Scientist: The target is a demethylase from Prevotellaceae: MASIVRNEKGFKVIKIDRDELQQAVGSPGICDFCSDTPKEGYYIAVLNSWRCPVCYHEWIKHATYHKEDKPIEERNYEYMKEQLENNRNR

The starting nanobody, numbered sequentially along its chain, is: QVQLAESGGGLVQPGGSLRLSCSASGGIDGLYNVGWYRQAPGKQRELVASIFLKLNTLTNYADSVKGRFTISRDNVEKRVYLEMNNLKPEDTAVYYCNAYGPFERYWGQGTQVTVSS

Computed backbone of the complex, before any changes:
């Protein structure tokens, strides 16, 4: 089940199972950085990308939040939440 | 290090059109998104449009440009374009290309767009 992931840098992140991601948005369920196929991954709204746990945790260590990206991040985040909610209500 | 280059800016009359182009050193294949921001004198830099290249293709537009501007990518030329139609004086600004790589965010140096009669 998808769940919101808190982080100290303020990025909007959703932990999403591979199966739920495929059902909600038609994704092949492949990590957008390393091409692994994990059972669970992390949707990073500012990048509109889903990453395996290893690639997400490496990304979050080095990432810097930029306030001018907030409108893009919020639009992507709300879009993904809507897709997950629609999928759940089928 | 990715270097972004913008082109296509210039002076145009109200109601006119321009096409901005952004290229990245090494191409756009390793990038997560490419987008355009603009900054007018005395104002904060604001999002104009963006296109996301991973997971699925998403485009985002500022409300002020919806229906007039179109962002697109060309996979053969490895470029991202911003087609700007029905330009208005309030669109006058320096337009910056922006992209996210795997970890870092990159900016171009900007191209001036001036809409004036």
């Amino acid at each position: 089940m998808a769940s919101i992931v808190r982080n100290e840098k303020g990025f909007k992140v959703i932990k999403i199972d591979r199966d739920e991601l495929q059902q909600a948005v038609g994704s092949p369920g492949i990590c957008d950085f390393c091409s692994d196929t994990p059972k669970e991954g992390y949707y990073i709204a500012v990048l509109n990308s889903w990453r395996c746990p290893v690639c997400y945790h490496e990304w979050i260590k080095h990432a810097t939040y930029h306030k001018e990206d907030k409108p893009i991040e919020e639009r992507n985040y709300e879009y993904m939440k809507e897709q997950l909610e629609n999928n759940r209500n089928r | 290090q990715v270097q972004l280059a913008e082109s296509g800016g210039g002076l145009v009359q109200p109601g006119g059109s321009l096409r901005l182009s952004c290229s990245a050193s090494g191409g756009i294949d390793g990038l997560y998104n490419v987008g355009w921001y603009r900054q007018a004198p005395g104002k904060q830099r604001e999002l104009v449009a963006s296109i996301f290249l991973k997971l699925n293709t998403l485009t985002n537009y500022a409300d002020s440009v919806k229906g007039r501007f179109t962002i697109s990518r060309d996979n053969v030329e490895k470029r991202v374009y911003l087609e700007m139609n029905n330009l208005k004086p309030e669109d006058t600004a320096v337009y910056y290309c922006n992209a996210y790589g795997p970890f870092e965010r990159y900016w171009g140096q900007g191209t001036q767009v001036t809409v004036s009669s």

Colleague: Every structure and binding outcome here is a prediction, with nothing measured.

Scientist: In the binder's CDR3, Y100 packs on target V46, L47 and D69 and hydrogen-bonds to D69. R105 lies against target H66 and forms salt bridges with E68 and D69. Would Y100W/R105T hurt binding?

Colleague: Yes, it's predicted to hurt badly, and no reliable pose emerges. Losing both a hydroxyl and a positive charge probably leaves that acidic patch short of partners. The starting design remains the incumbent.

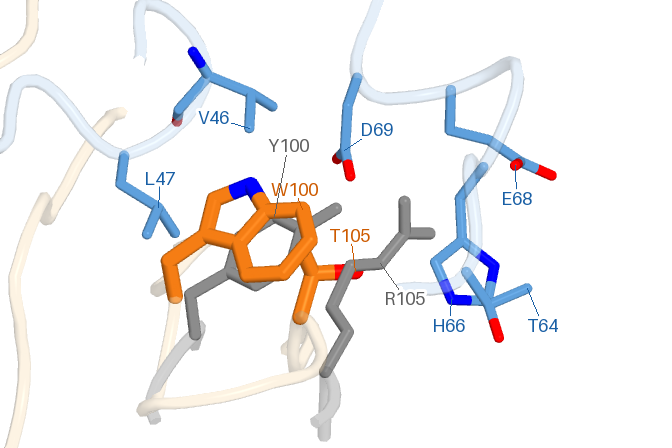
Y100W/R105T near target V46, L47, E68 and D69, with old side chains gray, new ones orange and target residues blue. Dashes in these pictures mark polar contacts in a single prediction; the text counts only contacts that most of the models share.

Scientist: Binder F52, in CDR2, rests on target L47, N48, I72 and N76. Binder P102, in CDR3, touches target F33 and makes a backbone hydrogen bond to R51. Evaluate F52R/P102A.

Colleague: Predicted affinity drops sharply, and the binder's placement becomes uncertain. Arginine may suit that partly greasy surface poorly, while alanine could loosen CDR3.

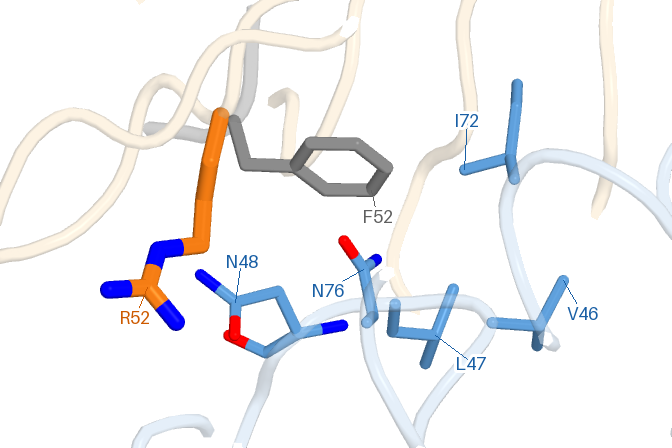
F52R near target L47, N48, I72 and N76, with the variant overlaid on the earlier design's pose.

Scientist: F52P/L58I changes that phenylalanine along with CDR2's L58, which packs on target N48 and Y79. How does it compare with the incumbent?

Colleague: It falls short in the predictions, with no dependable pose. Proline removes the aromatic ring and could distort CDR2, though the isoleucine may contribute too.

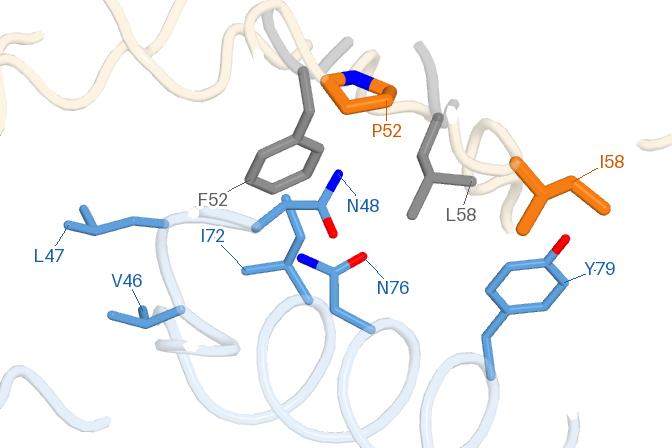
F52P/L58I beside target L47, N48, I72, N76 and Y79.

Scientist: Binder Y32, in CDR1, packs on target L47 and S49 and hydrogen-bonds to R51 and the backbone of D32. Should I prioritize Y32L/L58Q?

Colleague: No, expected binding falls steeply, and the complex is poorly defined. Leucine cannot make tyrosine's side-chain hydrogen bonds, a plausible cost, but I can't separate it from the glutamine's effect.

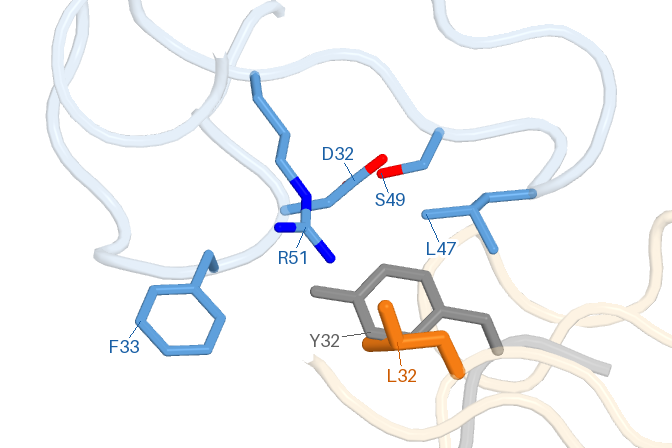
Y32L near target D32, L47, S49 and R51.

Scientist: Would Y100G/P102F hurt? It replaces the binder's tyrosine by target D69 and its proline by target F33.

Colleague: Yes, it's predicted to hurt a great deal, leaving no trustworthy pose. Glycine gives up the tyrosine's packing and hydrogen bond, and losing proline as well may make CDR3 too flexible.

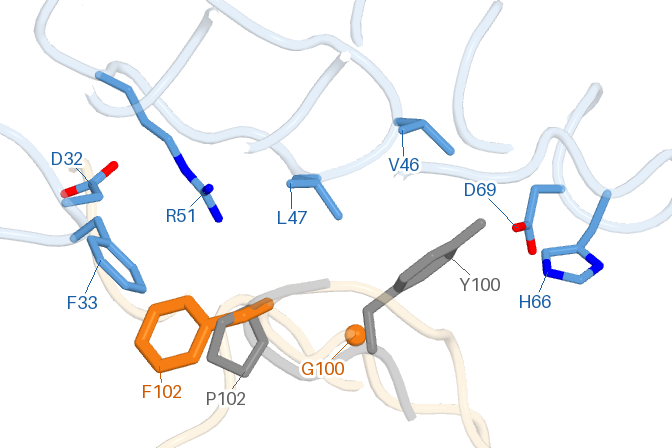
Y100G/P102F among target F33, V46, L47, R51 and D69.

Scientist: Next to that proline, binder F103 packs on target F33, W59 and H62. Evaluate P102E/F103L.

Colleague: There is no discernible effect on predicted affinity, so the incumbent stays. E102 still touches target F33, forms a salt bridge with R51 and makes a backbone hydrogen bond to W59. L103 sits against target H62 and A63. Meanwhile, binder Y100 loses its hold on target D69, and binder Y32 its bond to the target's D32 backbone. Gains and losses may cancel, but proline is evidently replaceable.

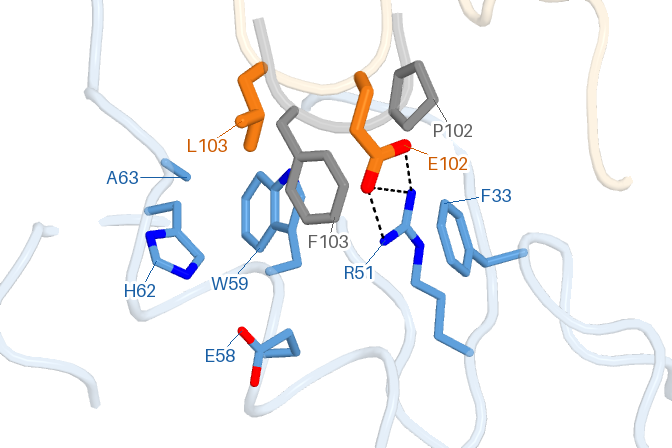
P102E/F103L near target F33, R51, W59, H62 and A63.

Scientist: Binder N56, in CDR2, hydrogen-bonds to target N48 through both backbone and side chain. How does N56L/P102W compare with the incumbent?

Colleague: It's predicted to bind less well, and its pose is unresolved. Leucine lacks the polar amide, and tryptophan may be too bulky where the proline met target F33.

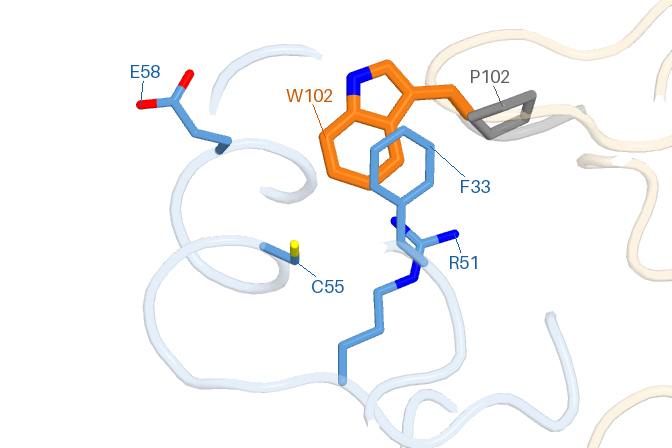
P102W near target F33, R51 and E58.

Scientist: Binder L55, also in CDR2, nestles against target L21, Y43 and N48. Should I prioritize L55F/P102K?

Colleague: No, predicted binding falls, without a clear pose. Phenylalanine may not fit the leucine's space, and lysine would bring positive charge near target R51, where glutamate found a partner.

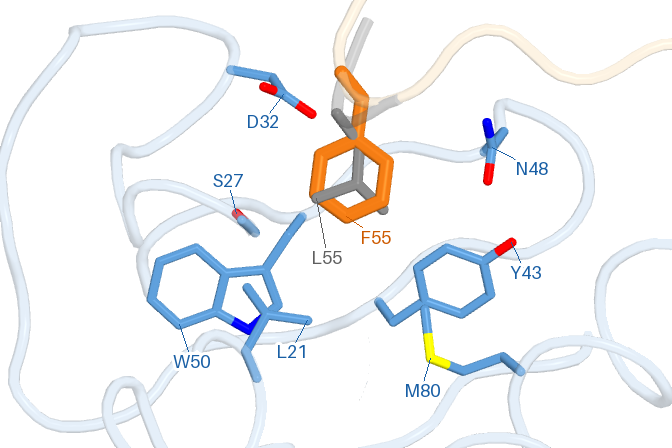
L55F beside target L21, Y43, N48 and W50.

Scientist: Would F52L/L55M hurt? Both of these binder positions pack on target N48.

Colleague: Yes, it's predicted to hurt, and the binder finds no convincing placement. Both replacements stay hydrophobic, which suggests that shape matters at one or both positions.

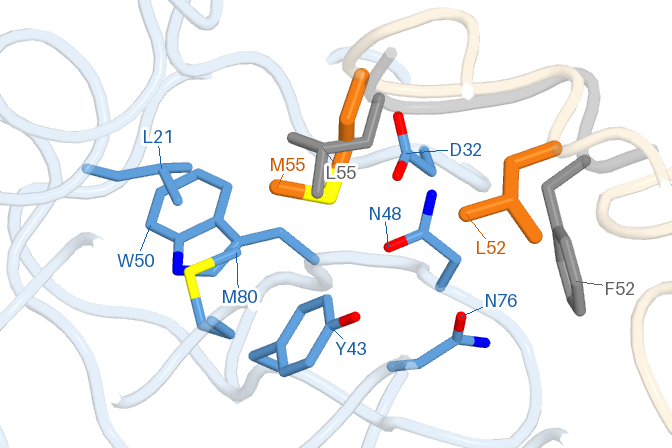
F52L/L55M near target L21, Y43, N48 and N76.

Scientist: Evaluate F52P/F103Y, which changes the binder's rings against target I72 and W59, respectively.

Colleague: Computed affinity decreases, with the pose in doubt. Both variants containing F52P have lost ground, so I suspect the proline, although the tyrosine's added hydroxyl isn't cleared.

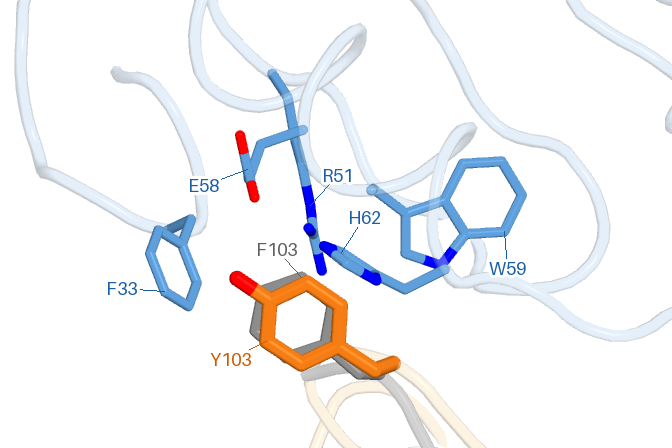
F103Y near target F33, W59 and H62.

Scientist: Binder S50, in CDR2, only grazes target I72. How does S50V/L55Y compare with the incumbent?

Colleague: Its predicted binding is weaker, and no firm pose emerges. Serine had little contact to lose, so a large ring crowding target L21 and Y43 is my guess, though valine could also disturb the binder.

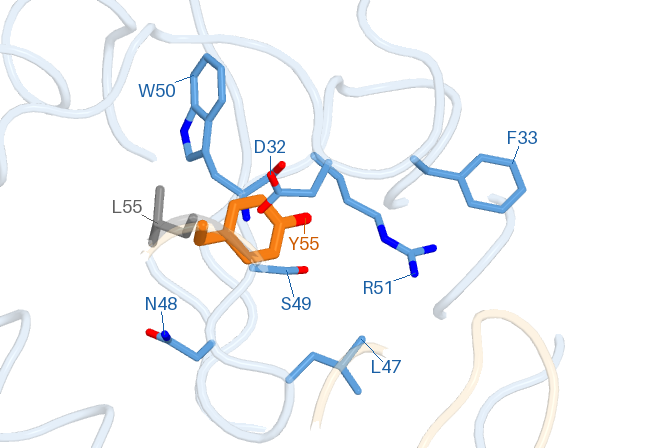
L55Y near target D32, N48 and W50, with the variant superimposed on the earlier design's pose.

Scientist: Should I prioritize L55I/L58A? These are the binder's leucines against target L21 and Y79, respectively.

Colleague: No, modelled binding falls, and the arrangement is uncertain. Isoleucine branches closer to the backbone and may pack differently, while alanine probably cannot reach target Y79.

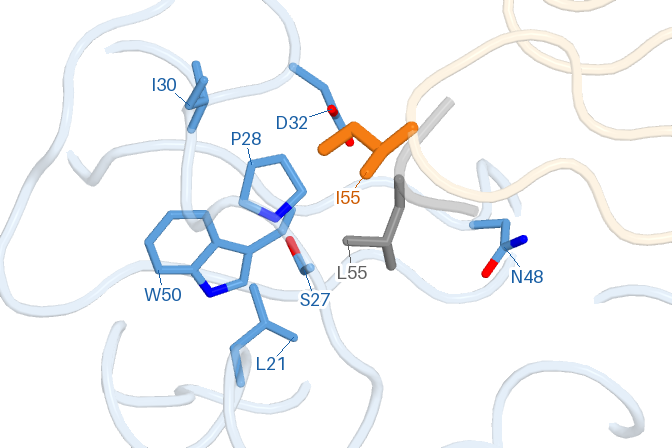
L55I near target L21, D32, N48 and W50.

Scientist: Would F52Y/Y100N hurt? Both original binder rings lean on target L47.

Colleague: Yes, it's predicted to hurt, again without a credible pose. Asparagine is probably too short to span target V46, L47 and D69 as tyrosine does. The extra hydroxyl at binder position 52 may or may not matter.

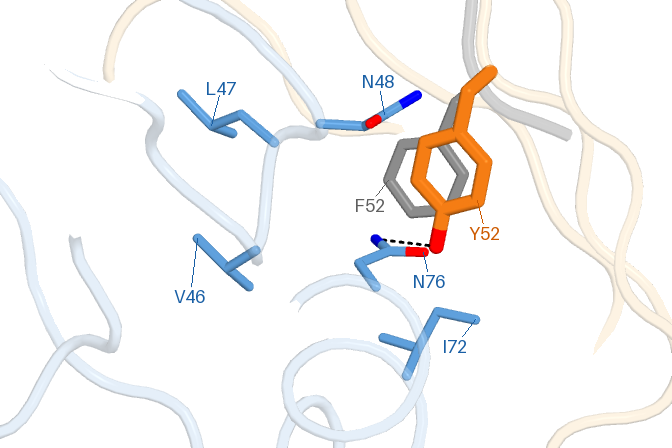
F52Y beside target L47, N48, I72 and N76.

Scientist: Evaluate F52W/R105Q, replacing the binder's ring over target I72 and its arginine by target E68 and D69.

Colleague: Predicted affinity decreases greatly, and the pose is unreliable. Tryptophan may be oversized, and glutamine cannot form salt bridges. Both variants lacking R105 fare very poorly, which suggests that its charge matters, though each has another replacement.

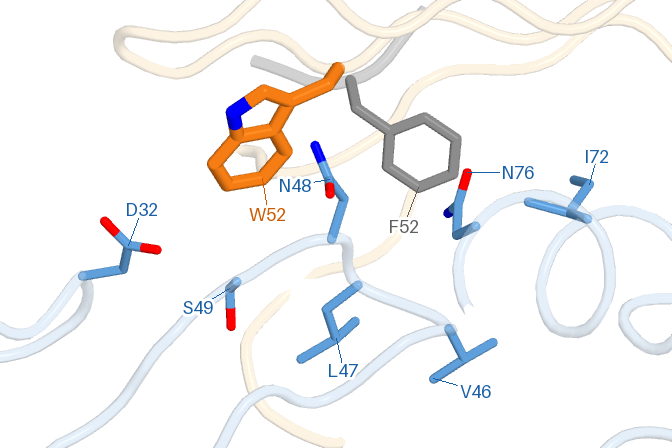
F52W near target L47, N48, I72 and N76, with the variant placed on the earlier design's pose.

Scientist: S50R/E104D changes the binder's serine at the edge of target I72 and a CDR3 glutamate with no consistent target contact. How does it compare with the incumbent?

Colleague: It's predicted to outperform it by a wide margin and becomes the new incumbent. R50 packs on target I72, while D104 still has no stable contact. Elsewhere, binder N33 gains a hydrogen bond to the target's V46 backbone, and framework R45 gains a salt bridge with target E68. Arginine's long chain may fill a gap and help seat the binder, but the aspartate could act indirectly through CDR3.

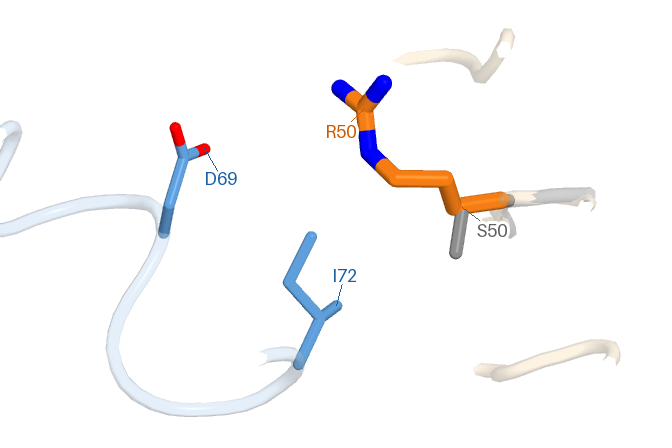
S50R near target D69 and I72.

Scientist: On that background, should I prioritize F52H/F103K? It replaces the binder's phenylalanines against target N76 and W59.

Colleague: There's no particular reason to: predicted binding is about unchanged, and the incumbent stays. H52 packs on target N48 and N76 and hydrogen-bonds to N76, but no longer packs on L47 or I72. K103 just brushes target W59, and binder N60 loses its packing on target R75. Histidine's compact ring may trade hydrophobic contact for a polar bond. Neither phenylalanine appears essential on this background.

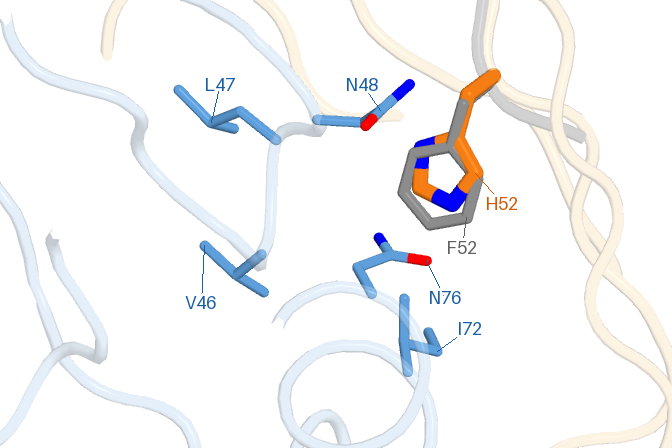
F52H beside target L47, N48, I72 and N76.

Scientist: Would L58R/F103L hurt? The binder's leucine touches target N48 and Y79, and its phenylalanine touches target F33, W59 and H62.

Colleague: No, it's predicted to help, and both replacements join the incumbent. R58 keeps the packing on target Y79 and adds a hydrogen bond to N76. L103 packs on target H62 and A63, with a backbone hydrogen bond to W59. Arginine plausibly suits this spot by combining a long nonpolar stem with a polar tip. F103L also appeared in an earlier neutral pair, but with a different partner and background, so the credit can't be divided.

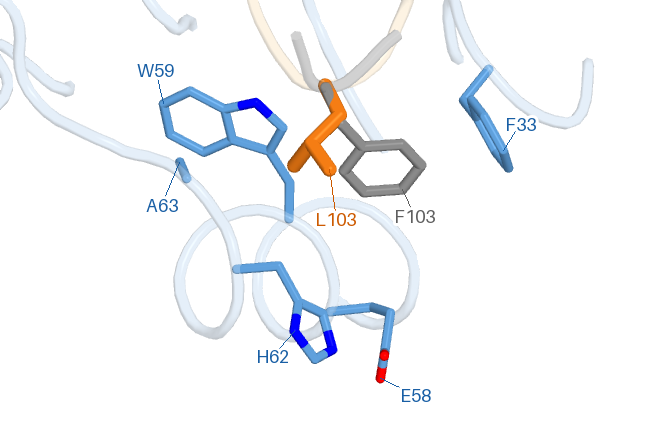
F103L near target F33, W59, H62 and A63.

Scientist: Binder N33, in CDR1, hydrogen-bonds to the target's V46 backbone, while L53, in CDR2, has no lasting target contact. Evaluate N33S/L53F.

Colleague: Predicted affinity increases, and this variant becomes the incumbent. Neither new residue touches the target consistently, so that hydrogen bond is gone, although binder R105 gains packing on target E68. The contacts don't really explain the gain; a change in loop shape is one possibility.

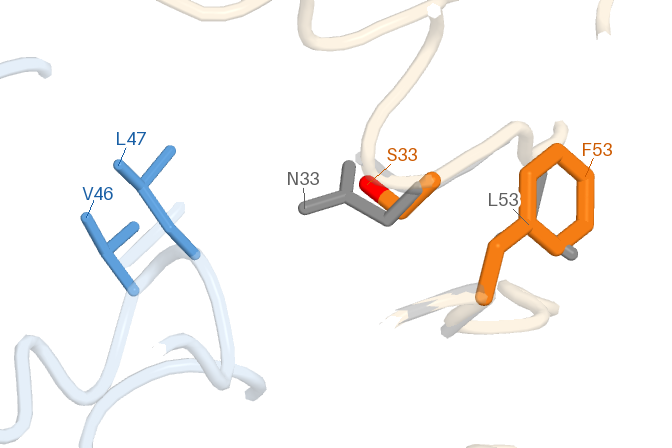
N33S/L53F with target V46 and L47.

Scientist: Which design is best overall?

Colleague: That last one, carrying N33S/S50R/L53F/L58R/F103L/E104D. It is predicted to bind far better than the start, with a confidently modelled interface. Its sequence is: QVQLAESGGGLVQPGGSLRLSCSASGGIDGLYSVGWYRQAPGKQRELVARIFFKLNTRTNYADSVKGRFTISRDNVEKRVYLEMNNLKPEDTAVYYCNAYGPLDRYWGQGTQVTVSS

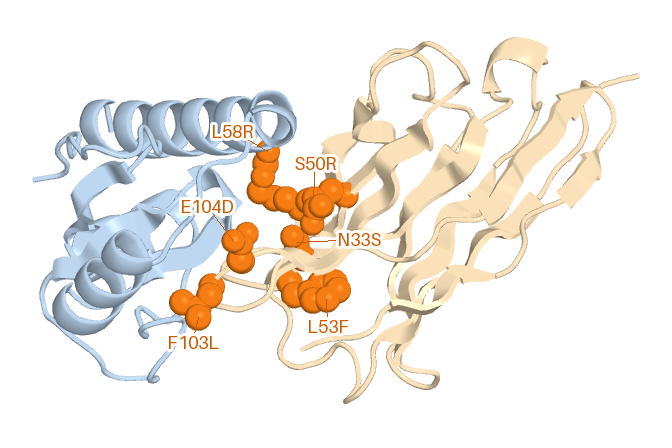
The whole final complex, with the target pale blue, the binder pale orange and side chains that differ from the start as orange spheres.

Scientist: What does this target want from a binder?

Colleague: The predictions favor positive charges and hydrogen-bond donors around the target's acidic E68 and D69, supplied by binder R105, R45, Y37 and Y100. They also favor covering target V46, L47 and I72 with rings and long side chains, from binder Y32, Y100, F52, R50 and framework L47. Binder Y32 adds hydrogen bonds to target D32 and R51.

Around target N48, they favor leucine at binder position 55, asparagine at 56 and a compact ring at 52, where histidine is tolerated. Arginine at 58 suits target N76 and Y79. The CDR3 tip is more forgiving: proline or glutamate can serve at 102, and the best design has leucine at 103 and an aspartate at 104 that now hydrogen-bonds to target H66.

The predictions argue against removing the binder's R105 charge, replacing Y32, Y100 or L55, or putting proline at 52 or very bulky residues at 52 or 102. Because every variant changes two residues, each of these single-position preferences remains an inference.